The binder covers the β-sheet face of an RRM domain from the Drosophila melanogaster DNA-binding protein modulo, where exposed aromatic and aliphatic side chains lie among polar residues and bordering loops. The binder is a nanobody, and it meets this surface with all three CDRs and part of its framework. Every structure and outcome here reflects how a predictive model sees the interface, not a laboratory measurement.

Target sequence: QIVFVTNLPNEYLHKDLVALFAKFGRLSALQRFTNLNGNKSVLIAFDTSTGAEAVLQAKPKALTLGDNVLSVSQPRN

Starting nanobody: EVQLVESGGGLVQPGGSLTLSCAASGSGFRILLDAWYRQAPGKKRELVAGIFDNGGTFYMDSVKGRFTISRDNAKNSVYLQMNSLRAEDTAVYYCTAFTEDLRTGDGDFYWGQGTLVTVSS

A model of the two together, with the target as the first chain:
Amino acid sequence: QIVFVTNLPNEYLHKDLVALFAKFGRLSALQRFTNLNGNKSVLIAFDTSTGAEAVLQAKPKALTLGDNVLSVSQPRN
Amino acid sequence: EVQLVESGGGLVQPGGSLTLSCAASGSGFRILLDAWYRQAPGKKRELVAGIFDNGGTFYMDSVKGRFTISRDNAKNSVYLQMNSLRAEDTAVYYCTAFTEDLRTGDGDFYWGQGTLVTVSS
Repeated sequence: QIVFVTNLPNEYLHKDLVALFAKFGRLSALQRFTNLNGNKSVLIAFDTSTGAEAVLQAKPKALTLGDNVLSVSQPRN
Repeated sequence: EVQLVESGGGLVQPGGSLTLSCAASGSGFRILLDAWYRQAPGKKRELVAGIFDNGGTFYMDSVKGRFTISRDNAKNSVYLQMNSLRAEDTAVYYCTAFTEDLRTGDGDFYWGQGTLVTVSS
């Protein structure tokens, strides 16, 4: 299951990002992107849908990196 | 806007092979991730494999070593080579693309209509 993540802080450690999302399930892949406006985003593939669903239902405190509450979304059926 | 069209599905015996294709069309975007999902009757749609714009690939455990994802950028197409097919691989296979709008930088997911793969002895 793939999750799209936005509202990343300007500065963060890759390991902290991985550690945050690994709490929800085992990751198959994680790729960081910088869009045309310079804003940062992440695509994350979880091994199962359970991890991705847990991320989408998580409380804002669990999705906080530095001072930012990350925004998450997924492809819909 | 982006349109995705899958092809290559069909009926195959266990142990057989198929190649699925996904052609992307439209303008004003770049693709950051192509992925294949599948949905078996009565089950939730599940991720199968993906390929990022930098060429990095990943596979779910159930298909590792049997399936290979690849991309032809000149044709804006993604392929899923499926080998050693099993009955449990029977499903409708969907391609998806995560895109970036070249004007706005916005990201969106787009889906194809699906192509049926039946593996039957």

Numbering runs sequentially along each chain, with no antibody scheme, and residues belong to the nanobody unless marked as the target's. Each mutant is built on and compared with the reference, the best design so far, which at first is the starting nanobody.

The first mutant, F109->E, replaces a CDR3 phenylalanine that rests against target I2 and P75. It ranks far lower and cannot be placed reliably on the target. Trading a ring for a carboxylate probably removes nonpolar packing that this design depends on.

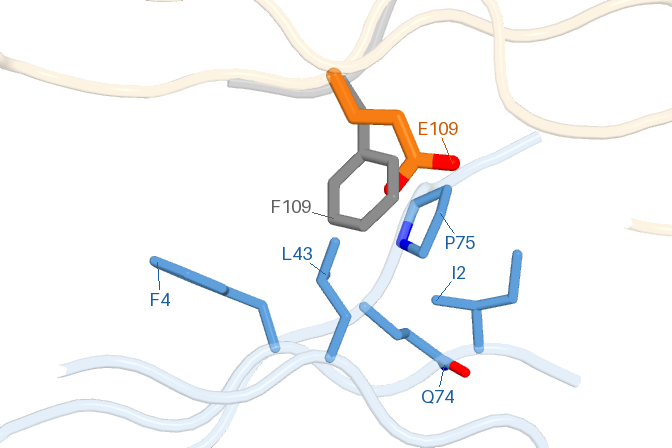
F109->E laid onto the reference pose near target I2 and P75, with the old side chain gray, the new one orange and target residues blue. Here and below, any dashes link polar atoms that lie close in one sampled model; the description keeps to bonds found in a majority of the models.

F52->M/N54->T/F98->M/L102->Y alters two loops. In CDR2, F52 lies against target A29, Q31 and L43, and N54 hydrogen-bonds to target Q31. In CDR3, F98 covers target F4 and L43, while L102 touches target L36. Predicted affinity decreases sharply, and no dependable pose emerges. Removing two rings from the sheet is a plausible cause, though no substitution can be singled out.

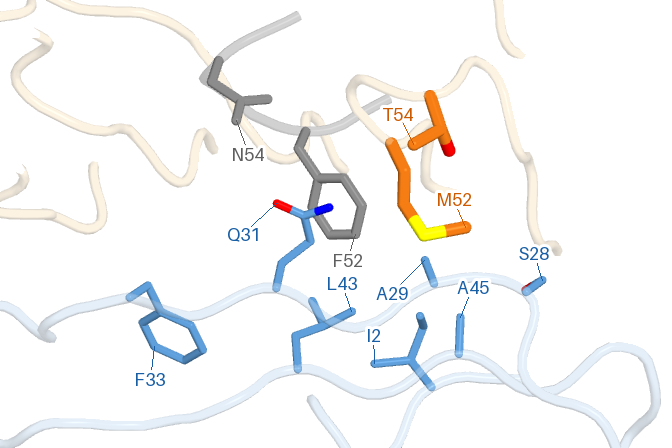
F52->M and N54->T beside target A29, Q31 and L43.

Next is L32->V/D53->Y/E100->T/T104->L. L32 in CDR1 contacts target F33, which D53 in CDR2 only grazes. In CDR3, E100 lies against target N35 and hydrogen-bonds to the backbone of target L36, and the T104 backbone bonds to target N37. The set is predicted to be neutral, so the reference stays. V32, Y53 and T100 all meet target F33, and reach target L43, Q31 and N35 respectively. The added packing may be offset by losses: both hydrogen bonds disappear, and framework Y37 leaves target I2.

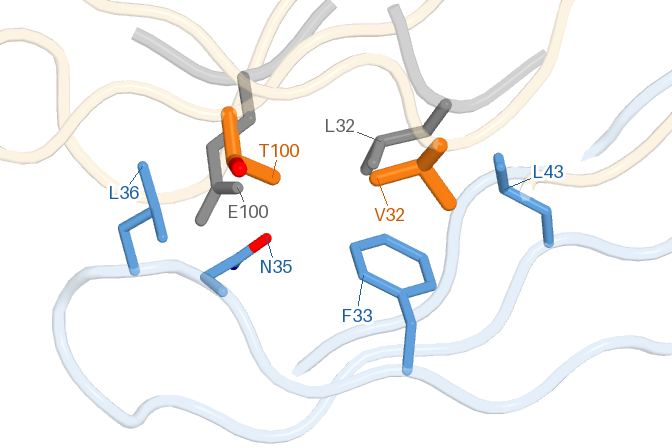
E100->T and L32->V with target F33, N35, L36 and L43.

F98->Y adds just a hydroxyl to the ring over target F4 and L43. This mutant is predicted to bind much worse, and its position on the target is uncertain. The site may lack the room or the polar partner that a buried hydroxyl needs.

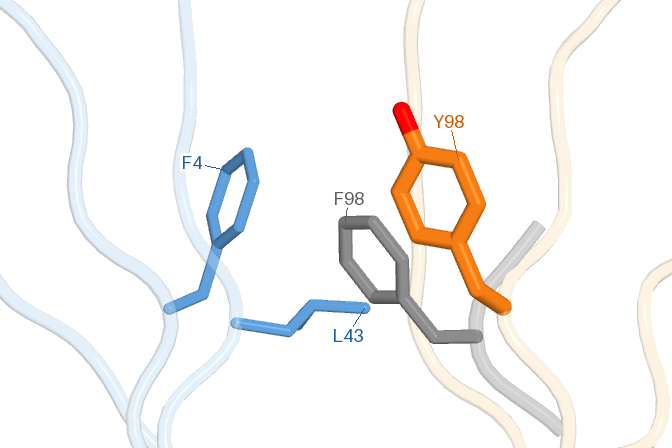
F98->Y superimposed on the reference pose at target F4 and L43.

R30->G/F52->D/D53->F/F58->Y changes two marginal residues, R30 of CDR1 near target T34 and D53 near target F33. It also changes two CDR2 rings, F52 on target A29, Q31 and L43, and F58 on target A29 and A45. The combination is predicted to be strongly deleterious and yields no credible complex. Burying a charge at position 52 could be costly, although the other substitutions may contribute.

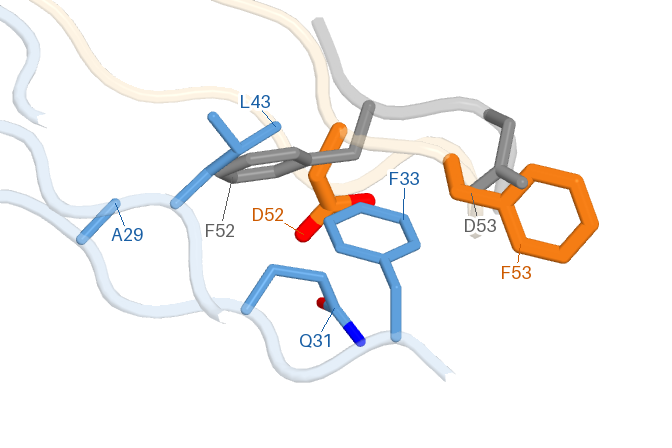
D53->F and F52->D overlaid on the reference pose near target A29, Q31, F33 and L43.

L102->I/G107->Y/F109->E stays within CDR3, where L102 touches target L36, G107 has no stable partner, and F109 sits on target I2 and P75. It ranks about level with the reference and is not kept. Y107 lies against target F4 and hydrogen-bonds to target N35, E109 retains target P75, and I102 only brushes target L36. F98 and E100 gain contacts, while Y37 and T104 lose theirs. Since F109->E alone ranks far lower, something here compensates, most plausibly the new tyrosine.

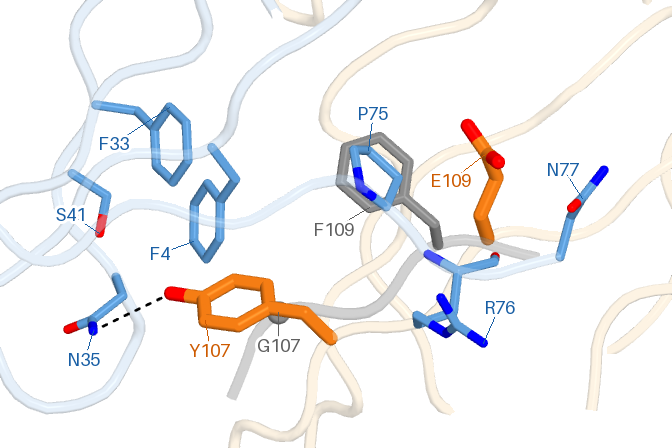
F109->E and G107->Y among target F4, N35, P75 and R76.

F58->W enlarges the ring that covers target A29 and A45. Predicted affinity decreases steeply, leaving no trustworthy pose. The small alanines presumably bring the nanobody close to the sheet, where an indole may not fit.

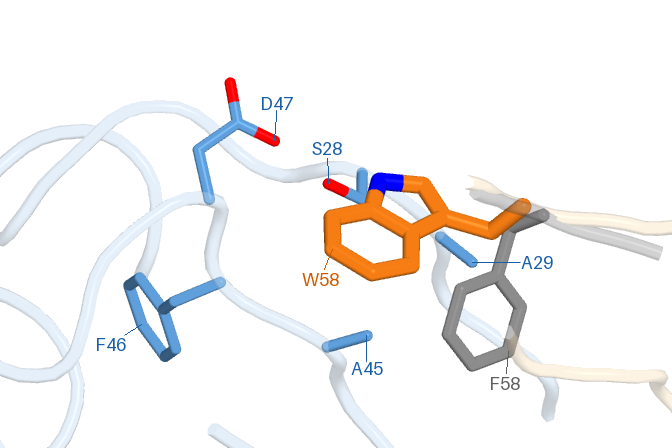
F58->W placed on the reference pose by target S28, A29 and A45.

L33->F/F52->I/F98->M/L102->M reshapes the nonpolar contacts. L33 in CDR1 touches target I2 and shares target L43 with F52 and F98, while L102 meets target L36. The mutant ranks far lower, with no settled binding geometry. All the replacements are hydrophobic, which suggests that side-chain shape matters here as well as oiliness.

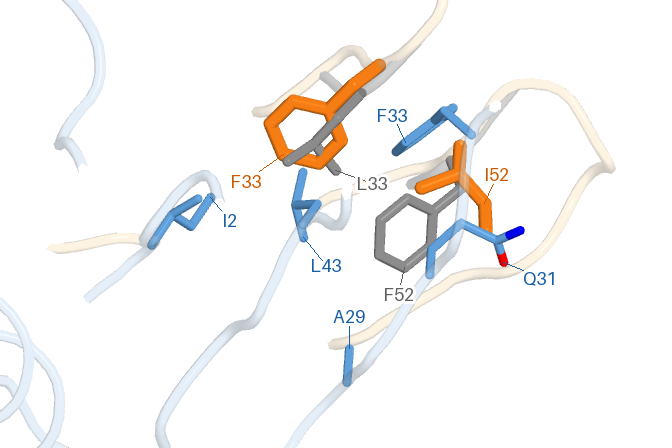
F52->I and L33->F facing target I2, A29, Q31 and L43.

L32->A/F58->Q/F98->V shrinks L32 on target F33, F58 on target A29 and A45, and F98 on target F4 and L43. It is predicted to bind far worse, and its contacts cannot be assigned. Thinning three separate patches at once may leave too little buried surface.

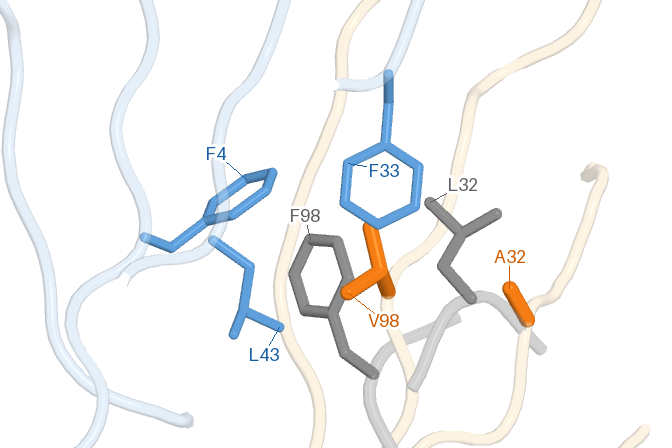
F98->V and L32->A with target F4, F33 and L43.

D101->H/D106->T/G107->Y/D108->Y changes CDR3 residues that are scarcely engaged: D101 grazes target L36, and the others make no lasting contact. This mutant ranks higher and becomes the reference. Y107 again meets target F4 and hydrogen-bonds to target N35, while the other three remain peripheral. F98 gains target P75, E100 packs against target L36, and F109 exchanges target I2 for target R76; Y37 and T104 lose their contacts. The tyrosine offers the clearest structural explanation, but removing three negative charges may also matter.

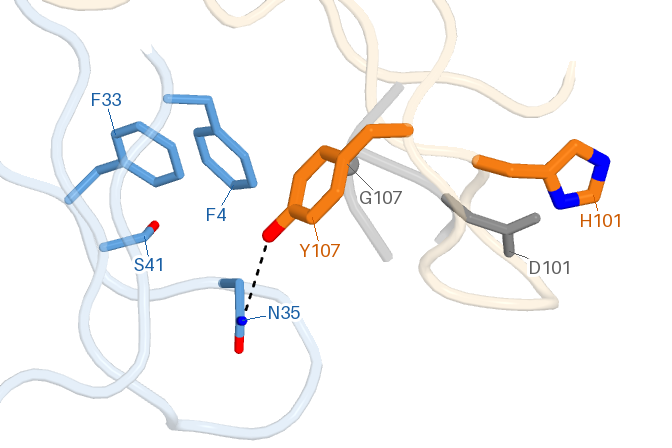
G107->Y and D101->H, shown with target F4, F33, N35 and S41.

On this background comes R30->Y/F52->Y/N54->S/Y59->R. R30 now hydrogen-bonds to the backbone of target T34, F52 still covers target A29, Q31 and L43, N54 bonds to target Q31, and Y59 in CDR2 skims target S28. The set is predicted to be highly deleterious, with no reliable placement. Disrupted hydrogen bonds or a poorly accommodated hydroxyl at position 52 could be responsible.

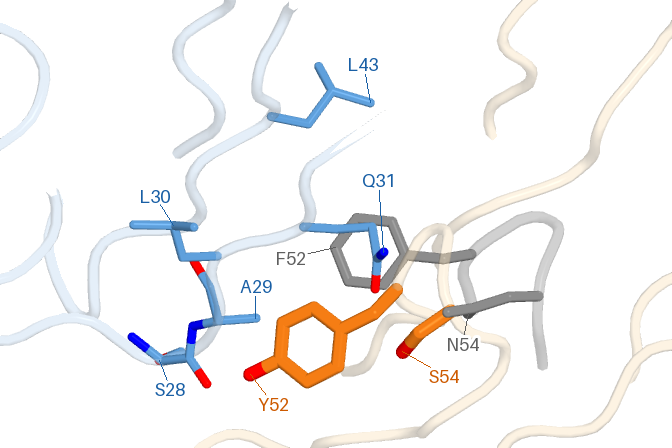
F52->Y and N54->S mapped onto the reference pose near target A29, Q31 and L43.

F109->E is tried alone again, with the ring now lying against target P75 and R76. Predicted affinity is essentially unchanged, and the reference keeps F109. E109 holds on to target P75, and its backbone hydrogen-bonds to that of target R76. The remodelled CDR3, perhaps anchored by Y107, seems to make the phenylalanine dispensable.

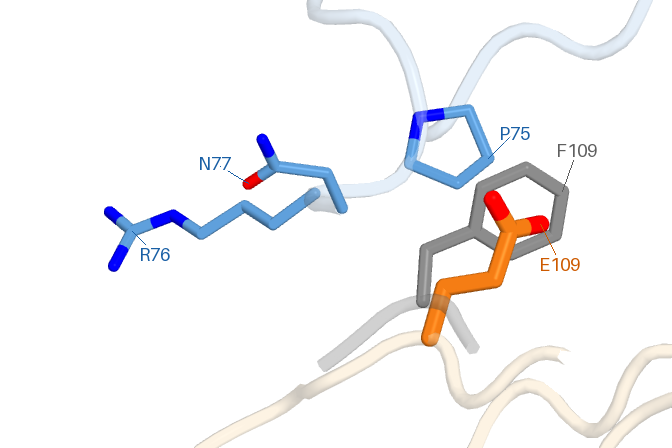
F109->E alongside target P75, R76 and N77.

F52->L puts a smaller, branched side chain in place of the ring on target A29, Q31 and L43. The mutant ranks far lower and finds no convincing pose. In this reference, leucine apparently cannot stand in for the ring's broad contact with the sheet.

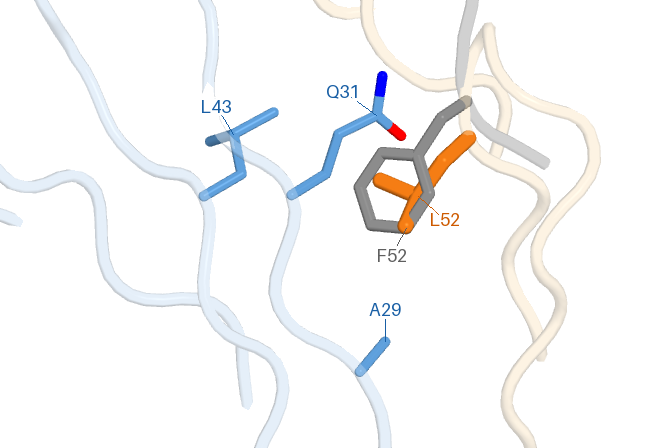
F52->L opposite target A29, Q31 and L43.

D53->S removes a CDR2 charge that has no consistent target partner. The substitution is predicted to be neutral and is not carried forward. S53 only brushes target F33, so there is probably little to gain or lose in this arrangement.

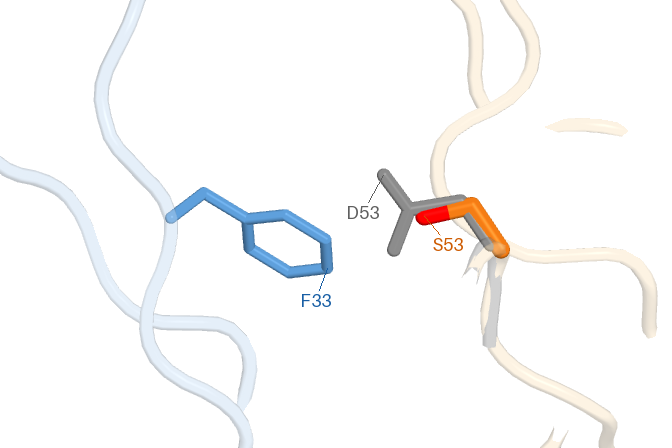
D53->S near target F33.

N54->P/F58->I/Y107->F involves N54, bonded to target Q31; F58, now on target S28, A29 and A45; and Y107, which touches target F4 and bonds to target N35. Predicted affinity decreases greatly, and the complex is no longer well defined. Two hydrogen-bonding groups and a flat ring vanish together, and proline may distort CDR2, so the cause cannot be pinned down.

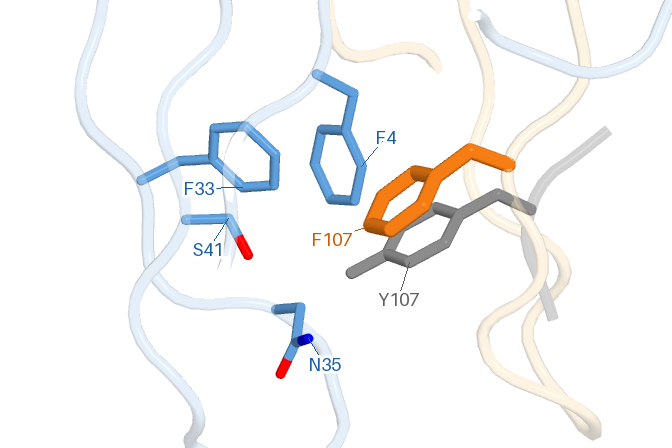
Y107->F surrounded by target F4, F33, N35 and S41.

F52->L/F98->V/F109->E replaces three rings: F52 on target A29, Q31 and L43, F98 on target F4, L43 and P75, and F109 on target P75 and R76. The mutant is predicted to bind better and becomes the reference. L52 touches target Q31, V98 meets target I2 and F4, and E109 keeps target P75 while pairing backbones with target R76. L32 gains target F4, T106 gains target R76, and Y107 gains target P75. In the framework, L47 releases target Q1 and I2, and M60 releases target D47.

These scattered changes suggest that the nanobody settles differently on the sheet. F52->L alone ranks far lower and F109->E alone makes no difference, so the substitutions appear to depend on one another. A smaller residue at position 98 may permit the shift, but no mutant tests F98->V by itself.

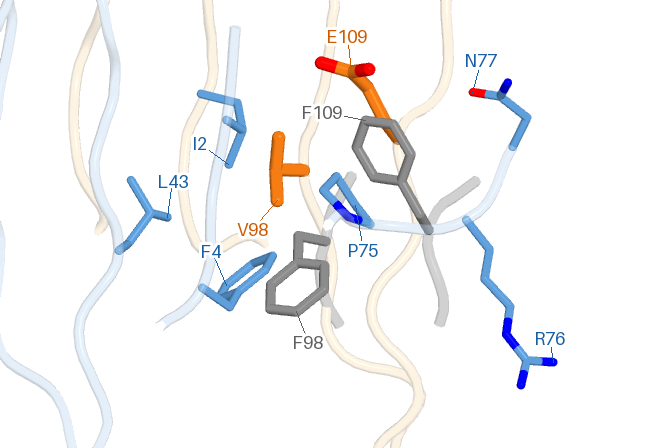
F98->V and F109->E with target I2, F4, P75 and R76.

D53->S is now made in this reference, where the aspartate still lacks a stable contact. It is predicted to be beneficial and is kept. S53 hydrogen-bonds to target Q31, and neighbouring N54 adds packing and a backbone hydrogen bond to the same glutamine. Since serine makes no difference in the previous reference, the three intervening substitutions probably position CDR2 where a small hydroxyl side chain can reach this partner.

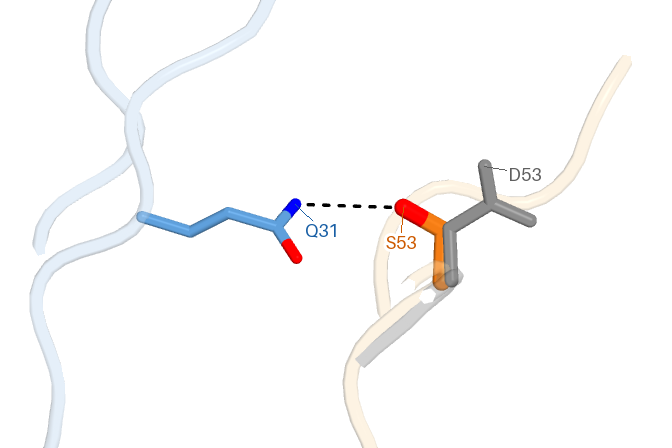
D53->S next to target Q31.

This last mutant is the best design overall and ranks far higher than the starting nanobody. It carries F52->L/D53->S/F98->V/D101->H/D106->T/G107->Y/D108->Y/F109->E, and its interface is predicted with confidence.

Final nanobody: EVQLVESGGGLVQPGGSLTLSCAASGSGFRILLDAWYRQAPGKKRELVAGILSNGGTFYMDSVKGRFTISRDNAKNSVYLQMNSLRAEDTAVYYCTAVTEHLRTGTYYEYWGQGTLVTVSS

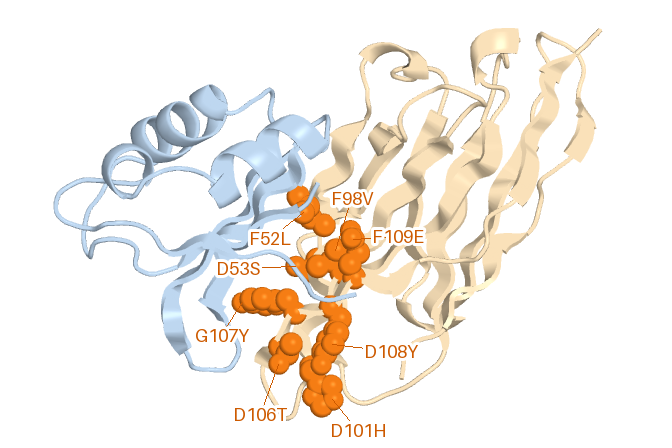
The final complex, with the target pale blue, the nanobody pale orange and side chains that differ from the start as orange spheres.

Against this target, the predictions favor a closely fitted nonpolar centre with hydrogen bonds around it. Aliphatic L32, L33 and V98 together cover target I2, F4, F33 and L43, a phenylalanine at 58 lies over target S28 and A29, and a tyrosine at 107 spans target F4, F33 and P75. Leucine at 52 and the small polar S53 and N54 gather around target Q31. At the rim, R30 and E100 bond to the backbone of target T34 and L36 respectively, and framework D61 forms a salt bridge with target R26. CDR3 residues 106 to 109 run along target P75 and R76, held partly by backbone hydrogen bonds.

The predictions disfavor tryptophan at 58 and tyrosine at 98, at least in the starting design, and most mutants that replace several central contacts at once. They also warn against judging a substitution outside its context: glutamate at 109 is tolerated only in designs carrying Y107, leucine at 52 is favored only alongside V98 and E109, and serine at 53 helps only once those three are in place.